Client: The target is a LysR substrate-binding domain-containing protein from a Polaromonas species.

Target sequence: MAGEVDTHGLRALHFSTDRLVLVTPDTARWADMSSVAFADVLHERFVGMHRGSTLQTFLERLSQQLGTTLKLRIQLSSFDSMCRMVAAGVGVAVVPETVAQRYRGLPRVCRVPLTDAWAVRPRYMLVREEQQVSAQLQELMDAIAAYHELGESM

Starting minibinder: SFIEVVYVEQKGDIVNILFRYDNGDILLAKYDLKAKRVIAAKVVRRDGREYPGEMLMKRENGKLVIEALLVIDENGIRRPLN

Predicted starting complex, target first:
């Protein structure tokens, strides 16, 4: 049951998959890489999010569990700023794929999928099988489905 | 922390919403379909402690949008759950 949702009497609606990717400078080393494990890039120079970030805390904790301290070159308040610093060659960063895709045309970056299980998070909405969905309820459900949790500065 | 599942249940005009995060934290909200606003929210941390919560909503170009899911910590500071 860990990692699975109990759907007894419930309808499960998959509404998004959150993915984390490594954003890197666009160099030969990274351009041909189809995917990477987080453990294999711990030695890299990192561009990080500020310490209030749950993602940053998780990555630092995971790095410590893997026997190393991340080499943070700079800590920033938005994923957009992180991607710009990566493009400038400061380091690599872990960011949501949706952020990286917004900057698809940003020159000098590669997006390398992470192989780690924690980097891929399917999200589900559960409703009672018998629940009638009015237009008003559907509007609310659509707002829920569109909501993003990952770390963009407000 | 990421939201891994959302439970949605309408009872009358009130929609009960439960956001479960992968670290075990939960945000519970009540949304009034008639009034078109959130009328209550709280956060239950994975250790069982409860804190005030907020589900902030707005309309952007007529579209209903969740702006933020927040906990109010023991110092009264509004913080994102992630």
């Amino acid at each position: 049951m860990a990692g699975e949702v109990d759907t007894h009497g419930l309808r499960a609606l998959h509404f998004s998959t959150d993915r984390l990717v490594l954003v890197t400078p666009d160099t030969a080393r990274w351009a041909d890489m189809s995917s990477v494990a987080f453990a294999d890039v711990l030695h890299e120079r990192f561009v990080g999010m500020h310490r209030g970030s749950t993602l940053q805390t998780f990555l630092e904790r995971l790095s410590q569990q893997l026997g190393t301290t991340l080499k943070l070159r700079i800590q920033l308040s938005s994923f957009d700023s992180m991607c710009r610093m990566v493009a400038a060659g400061v380091g690599v960063a872990v960011v949501p794929e949706t952020v990286a895709q917004r900057y698809r045309g940003l020159p000098r970056v590669c997006r390398v999928p992470l192989t780690d299980a924690w980097a891929v998070r399917p999200r589900y909405m559960l409703v009672r099988e018998e629940q009638q969905v009015s237009a008003q309820l559907q509007e609310l459900m659509d707002a829920i489905a569109a909501y993003h949790e990952l770390g963009e500065s407000m | 922390s990421f939201i891994e599942v959302v439970y949605v249940e309408q009872k009358g005009d009130i929609v009960n919403i439960l956001f479960r995060y992968d670290n075990g934290d939960i945000l519970l909200a009540k949304y009034d379909l008639k009034a078109k606003r959130v009328i209550a929210a709280k956060v239950v941390r994975r250790d069982g402690r409860e804190y005030p919560g907020e589900m902030l909503m707005k309309r952007e170009n007529g579209k209903l949008v969740i702006e933020a899911l927040l906990v109010i910590d023991e110092n009264g500071i509004r913080r994102p759950l992630n």

Consultant: All structures and binding effects here come from computation, not measurement.

Client: Is binding to the target preserved in the S1->L/I17->L/N82->D variant?

Consultant: Yes, it's predicted to be essentially preserved, and the baseline stays. In the binder's second strand, leucine covers target L140 and I144 as isoleucine does. Both chain ends contribute little contact, and binder Y21 loses its hydrogen bond to target E149 without apparent cost.

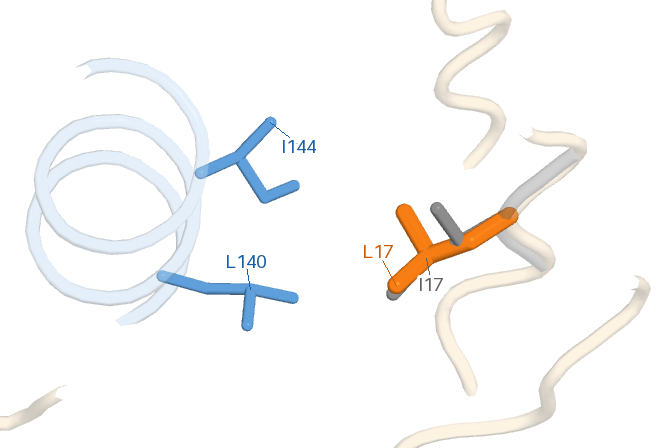
I17->L beside target L140 and I144, with the old side chain overlaid in gray, the new one orange and target residues blue. Throughout, dashed lines are the polar contacts of just the one model drawn; the text counts only contacts that most of the models share.

Client: True or false: F2->N/Y7->F/V8->I would cost the binder some of its binding.

Consultant: False; predicted binding is retained, and the baseline stands. N2 still meets target R121. In the first strand, F7 covers target L10 and L126 without tyrosine's hydroxyl, while I8 keeps the backbone pairing with target L126 and adds I144.

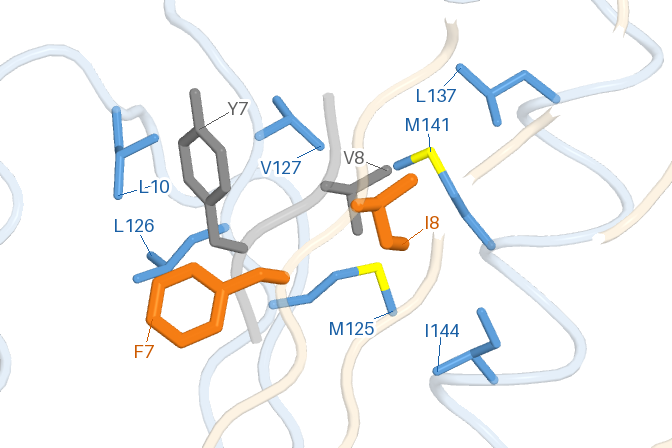
V8->I and Y7->F among target L10, M125, L126, V127 and I144.

Client: With V8->L/L33->H/R59->V/I66->T, is binding tightened or loosened?

Consultant: Seemingly neither, as modelled, so nothing carries forward. L8 trades target V127 for L140 and M141, H33 stays against target Q136, and T66 hydrogen-bonds to the backbone of target A143. Binder K36 takes over R59's salt bridge to target E139, perhaps compensating.

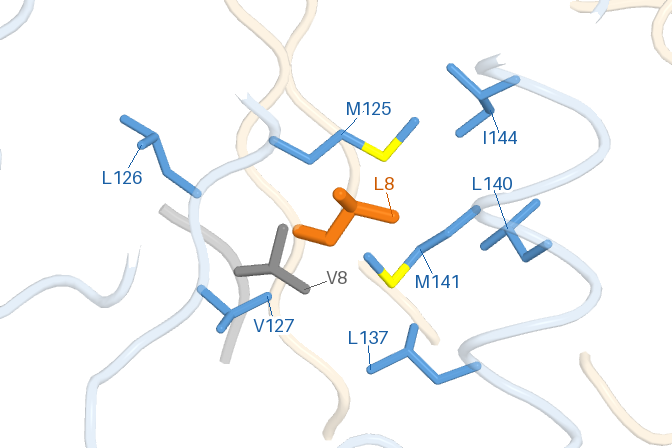
V8->L near target M125, V127, L140 and M141.

Client: Could F2->W/L64->V/E67->V weaken the interaction?

Consultant: Unlikely; it's expected to stay similar, leaving the baseline unchanged. W2 still rests on target R121. The shorter V64 in the sixth strand lets go of target L140 and A143, and binder K36 again replaces R59 opposite target E139.

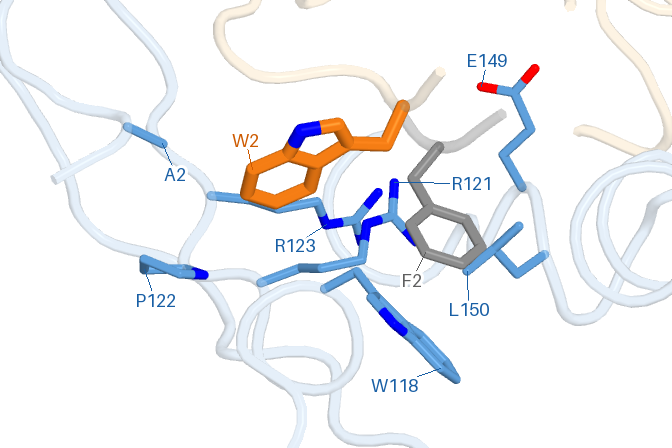
F2->W near target R121, P122 and R123.

Client: Does the I3->R/Q10->V/M57->W/A68->I candidate preserve binding?

Consultant: No, predicted binding is reduced, so it's set aside. Loop residue I3 lies against target Y147 and E149, whereas R3 only grazes target P122 and Y124. Losing that packing may outweigh V10 reaching target L137 and W57 reaching target A143, though no swap is isolated.

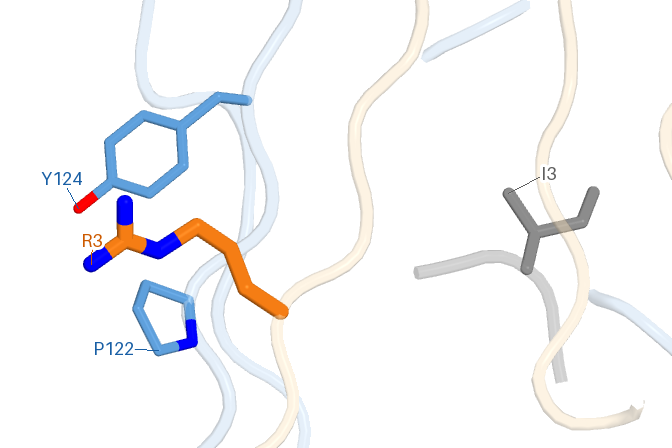
I3->R overlaid near target P122 and Y124.

Client: True or false: V5->H/R46->F/I66->L would cost some binding.

Consultant: False; it gains predicted binding and becomes the baseline. Loop residue R46 has no stable partner, but F46 settles against target H50 and S77, plausibly extending the interface with its flat ring. H5 keeps target V5 and L126, and L66 keeps target I144 and Y147. Binder E4 also gains a hydrogen bond to target T54. The credit belongs to the combination.

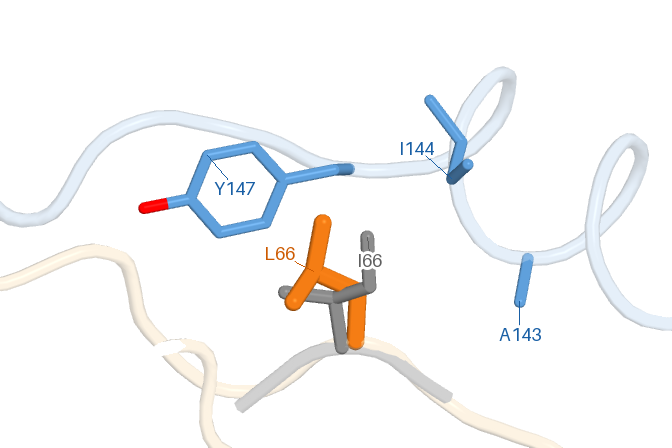
I66->L overlaid beside target A143, I144 and Y147.

Client: Does F2->V/Y21->F/L66->I tighten or loosen binding?

Consultant: Neither, by the look of the prediction, so the baseline holds. V2 keeps target P96 but loses F79 and V99, and F21 lacks the hydroxyl that bonds to target E149. Those contacts seem dispensable, and isoleucine appears acceptable at 66.

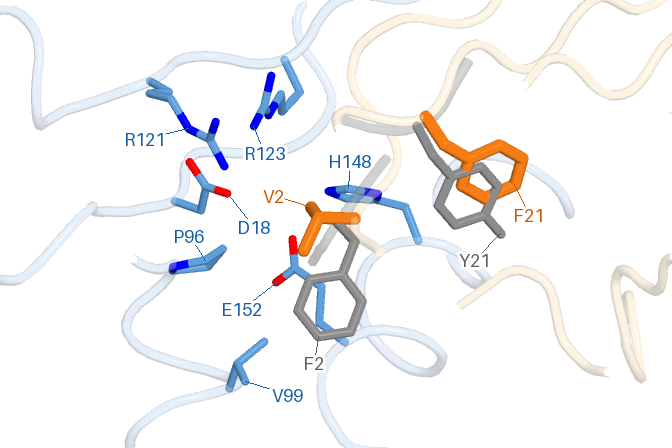
F2->V and Y21->F with target P96, V99, R121 and H148.

Client: Could I39->L/F46->R/L66->I weaken the interaction?

Consultant: Yes, it's predicted to weaken, and these swaps are dropped. R46 gives up target H50 and S77, and binder E4 loses target T54. Position 39 makes no lasting contact and I66 is tolerated in the previous candidate, so removing F46 is the likeliest cause.

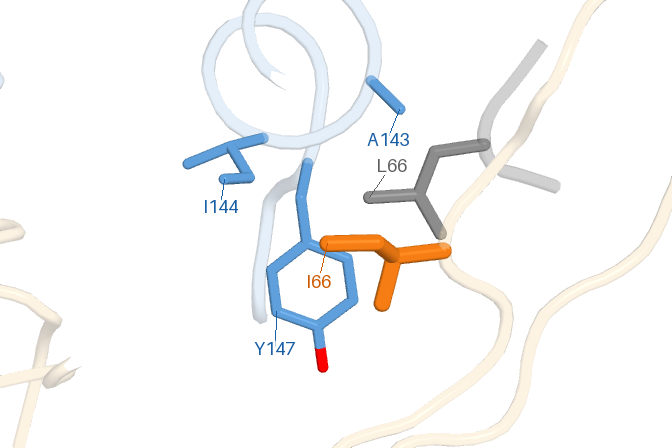
L66->I against target A143, I144 and Y147.

Client: Is binding preserved with H5->E/F46->R/L66->I/P80->Y?

Consultant: No, it's computed to fall, so the baseline stays. E5 only skims target V5 and L126, a nonpolar patch that probably suits a carboxylate poorly. Neither R46 nor Y80 holds on to the target. Arginine at 46 again accompanies a loss, though E5 may share the blame.

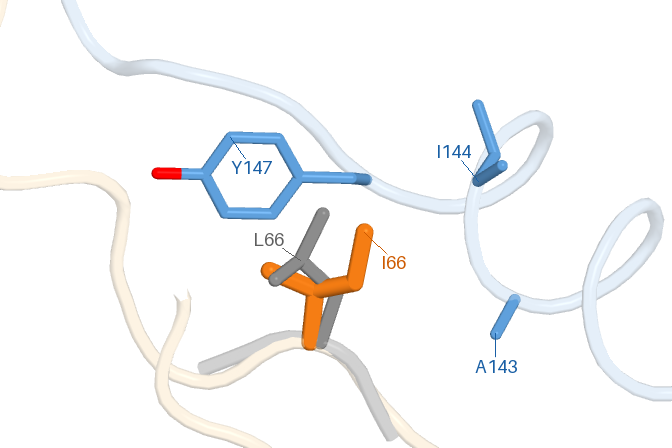
L66->I superimposed near target A143, I144 and Y147.

Client: True or false: F2->Q/I3->T/E4->D/E9->D would sacrifice some binding.

Consultant: False; modelled binding improves, making this the baseline. T3 keeps the backbone bond to target R123 and, with a hydroxyl now available, hydrogen-bonds to target H148. D9 retains the salt bridge to target R128. Binder H5 and Q10 gain hydrogen bonds to target Y124 and R128, respectively. Together these may outweigh the lighter contacts of Q2 and D4.

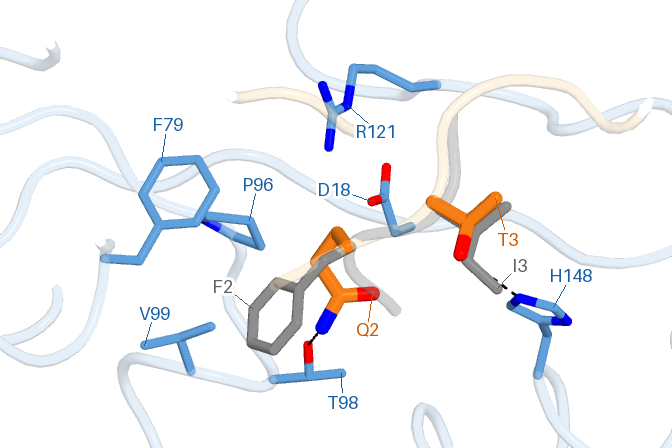
F2->Q and I3->T with target F79, P96, V99 and H148.

Client: With V6->Q/Y31->F/F46->M/E67->I, is binding tightened or loosened?

Consultant: Loosened, going by the prediction, so none is kept. Q6 preserves the backbone pairing with target Y124 and L126 but loses I144, and a polar amide may fit poorly there. M46 shifts from target H50 to G52, F31 stays on target L140, and binder T3 loses both hydrogen bonds, leaving several possible causes.

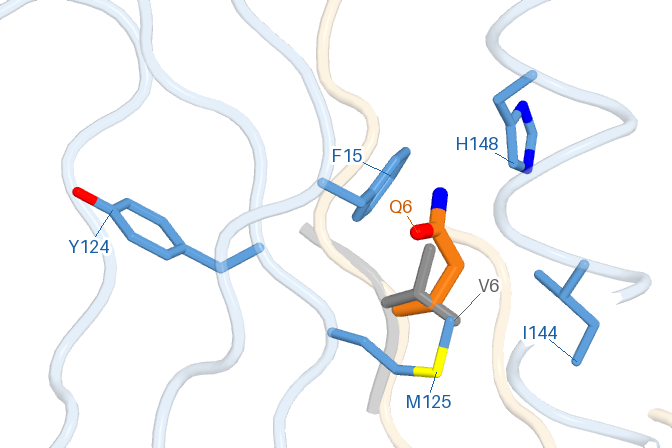
V6->Q among target F15, Y124, M125 and I144.

Client: Could Q2->M/F46->I/M55->Q weaken the interaction?

Consultant: Unlikely; computed binding is similar, and the baseline remains. M2 gains target Y147 and a backbone bond to target R123, possibly offsetting I46 leaving target H50 and Q55 leaving target I144. So a ring at 46 doesn't appear essential here.

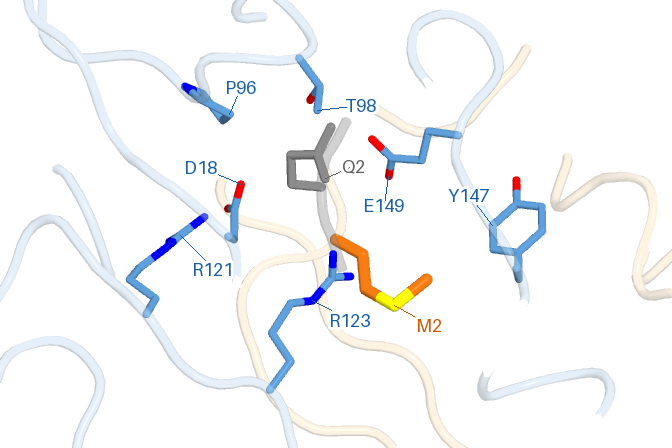
Q2->M near target P96, R123 and Y147.

Client: Is binding preserved in the Q10->E/F46->L/L69->V candidate?

Consultant: No, it's predicted to drop, and the baseline holds. E10 keeps its backbone bonds to target R128 and Q131, and V69 still meets target Y147. L46 moves from target H50 to G52, while binder V8 and M55 lose target V127 and I144, respectively. The contacts don't single out a cause.

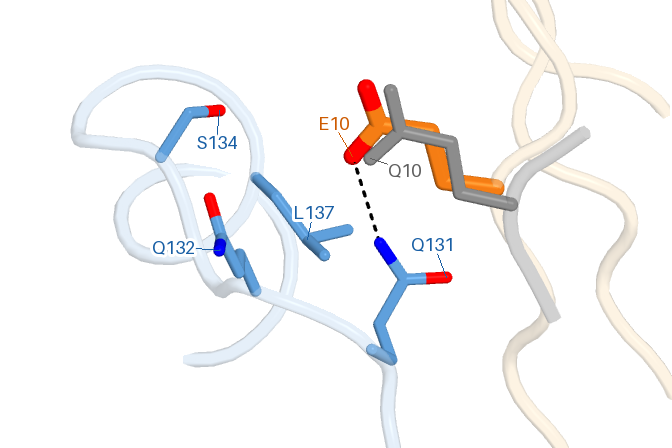
Q10->E beside target Q131, Q132 and L137.

Client: True or false: T3->W/D4->E/L66->M/N82->H would cost some binding.

Consultant: False; binding is expected to hold, with no change of baseline. W3 exchanges the hydrogen bond to target H148 for nonpolar contact with target F15, I144 and Y147, and binder E4 bonds to target T54. M66 packs much like leucine, while H82 leaves target S78. Gains and losses seem to balance.

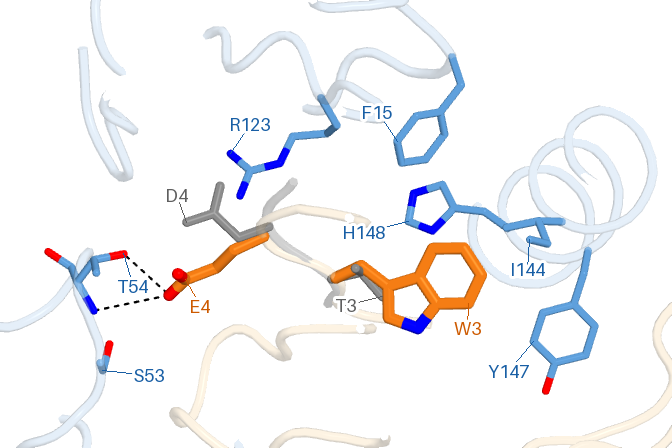
T3->W and D4->E with target F15, T54, I144, Y147 and H148.

Client: Does D4->F/D22->A/L66->Y/E67->S tighten or loosen binding?

Consultant: It loosens it, as modelled, so these swaps are left behind. Loop residue D22 forms a salt bridge with target R121 and a backbone bond with target S53; alanine loses both. That may matter more than Y66's new hydrogen bond to target H148, although the bulk of F4 or Y66 could also hurt.

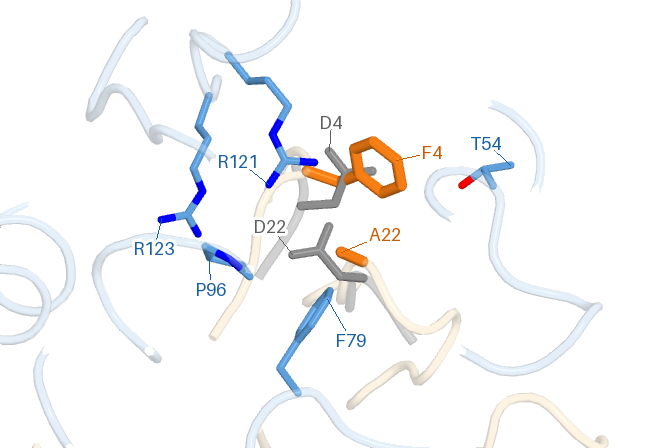
D22->A and D4->F near target T54, F79, R121 and R123.

Client: Could H5->M/F46->L/L64->N weaken the interaction?

Consultant: Unlikely; predicted binding stays similar, and the baseline is unchanged. M5 still covers target V5 and L126, N64 pulls away from the target helix, and binder K36 replaces R59 at target E139. L46 is tolerated here, which cautions against blaming it alone for the earlier loss.

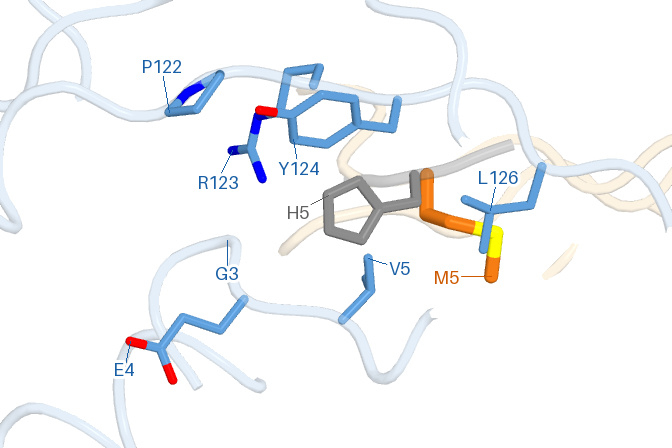
H5->M among target V5, R123, Y124 and L126.

Client: Is binding preserved with S1->M/T3->R/I17->Y/E67->L?

Consultant: No, modelled binding is reduced, so this candidate is dropped. R3 moves to target P122, abandoning R123 and H148, and Y17 loses target L140, perhaps because its ring fits poorly. M1 reaches target F58 and W118 without rescuing the combination. Both candidates with arginine at 3 fare worse, which makes it a suspect.

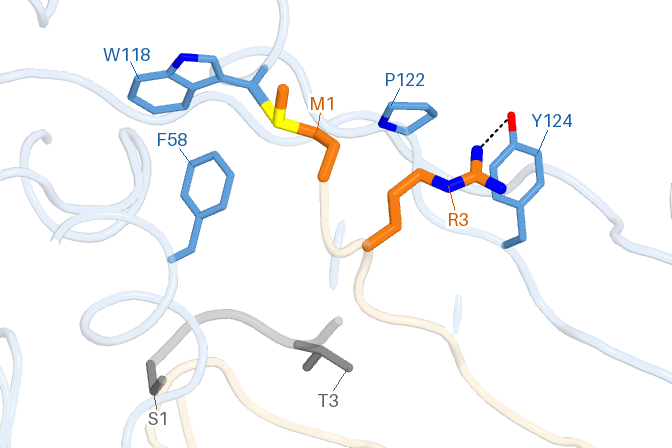
S1->M and T3->R overlaid near target F58, W118, P122 and Y124.

Client: Which design comes out best overall?

Consultant: The one carrying V5->H/R46->F/I66->L and then F2->Q/I3->T/E4->D/E9->D. It's predicted to bind better than the start, with a confidently modelled interface.

Its sequence: SQTDHVYVDQKGDIVNILFRYDNGDILLAKYDLKAKRVIAAKVVRFDGREYPGEMLMKRENGKLVLEALLVIDENGIRRPLN

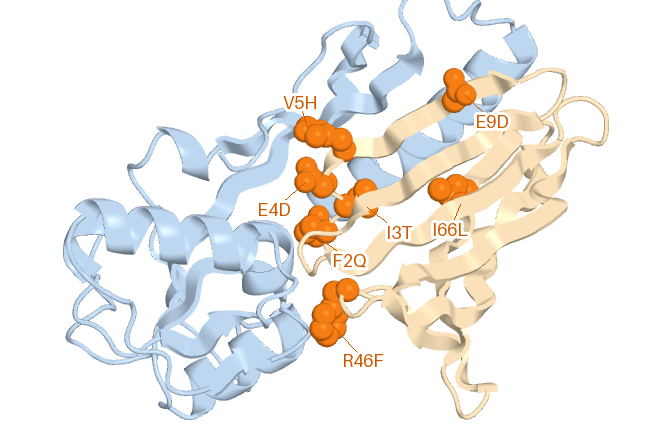
The final complex, with the target pale blue, the binder pale orange and side chains differing from the start as orange spheres.

Client: What does this target want from a binder?

Consultant: The predictions favor a first strand that pairs its backbone with target Y124 and L126 through binder positions 6 and 8, with valine at 6 and an aliphatic residue at 8. Alongside it, binder V15, I17, F19, L64, L66 and L69 present a nonpolar face to the target helix bearing L140, I144 and Y147. Isoleucine or leucine suits 17, and several medium-sized side chains suit 66.

Around that core, they favor threonine at 3 for target H148, histidine or methionine at 5 for target L126, an acid at 9 for target R128, aspartate at 22 for target R121, and a positive charge near target E139. Phenylalanine at 46 reaches target H50, though isoleucine or leucine can be tolerated.

They disfavor candidates with arginine at 3 or 46 and, more tentatively, glutamate at 5, glutamine at 6, alanine at 22, or tyrosine at 17 or 66. Every swap comes with others, so each preference remains an inference.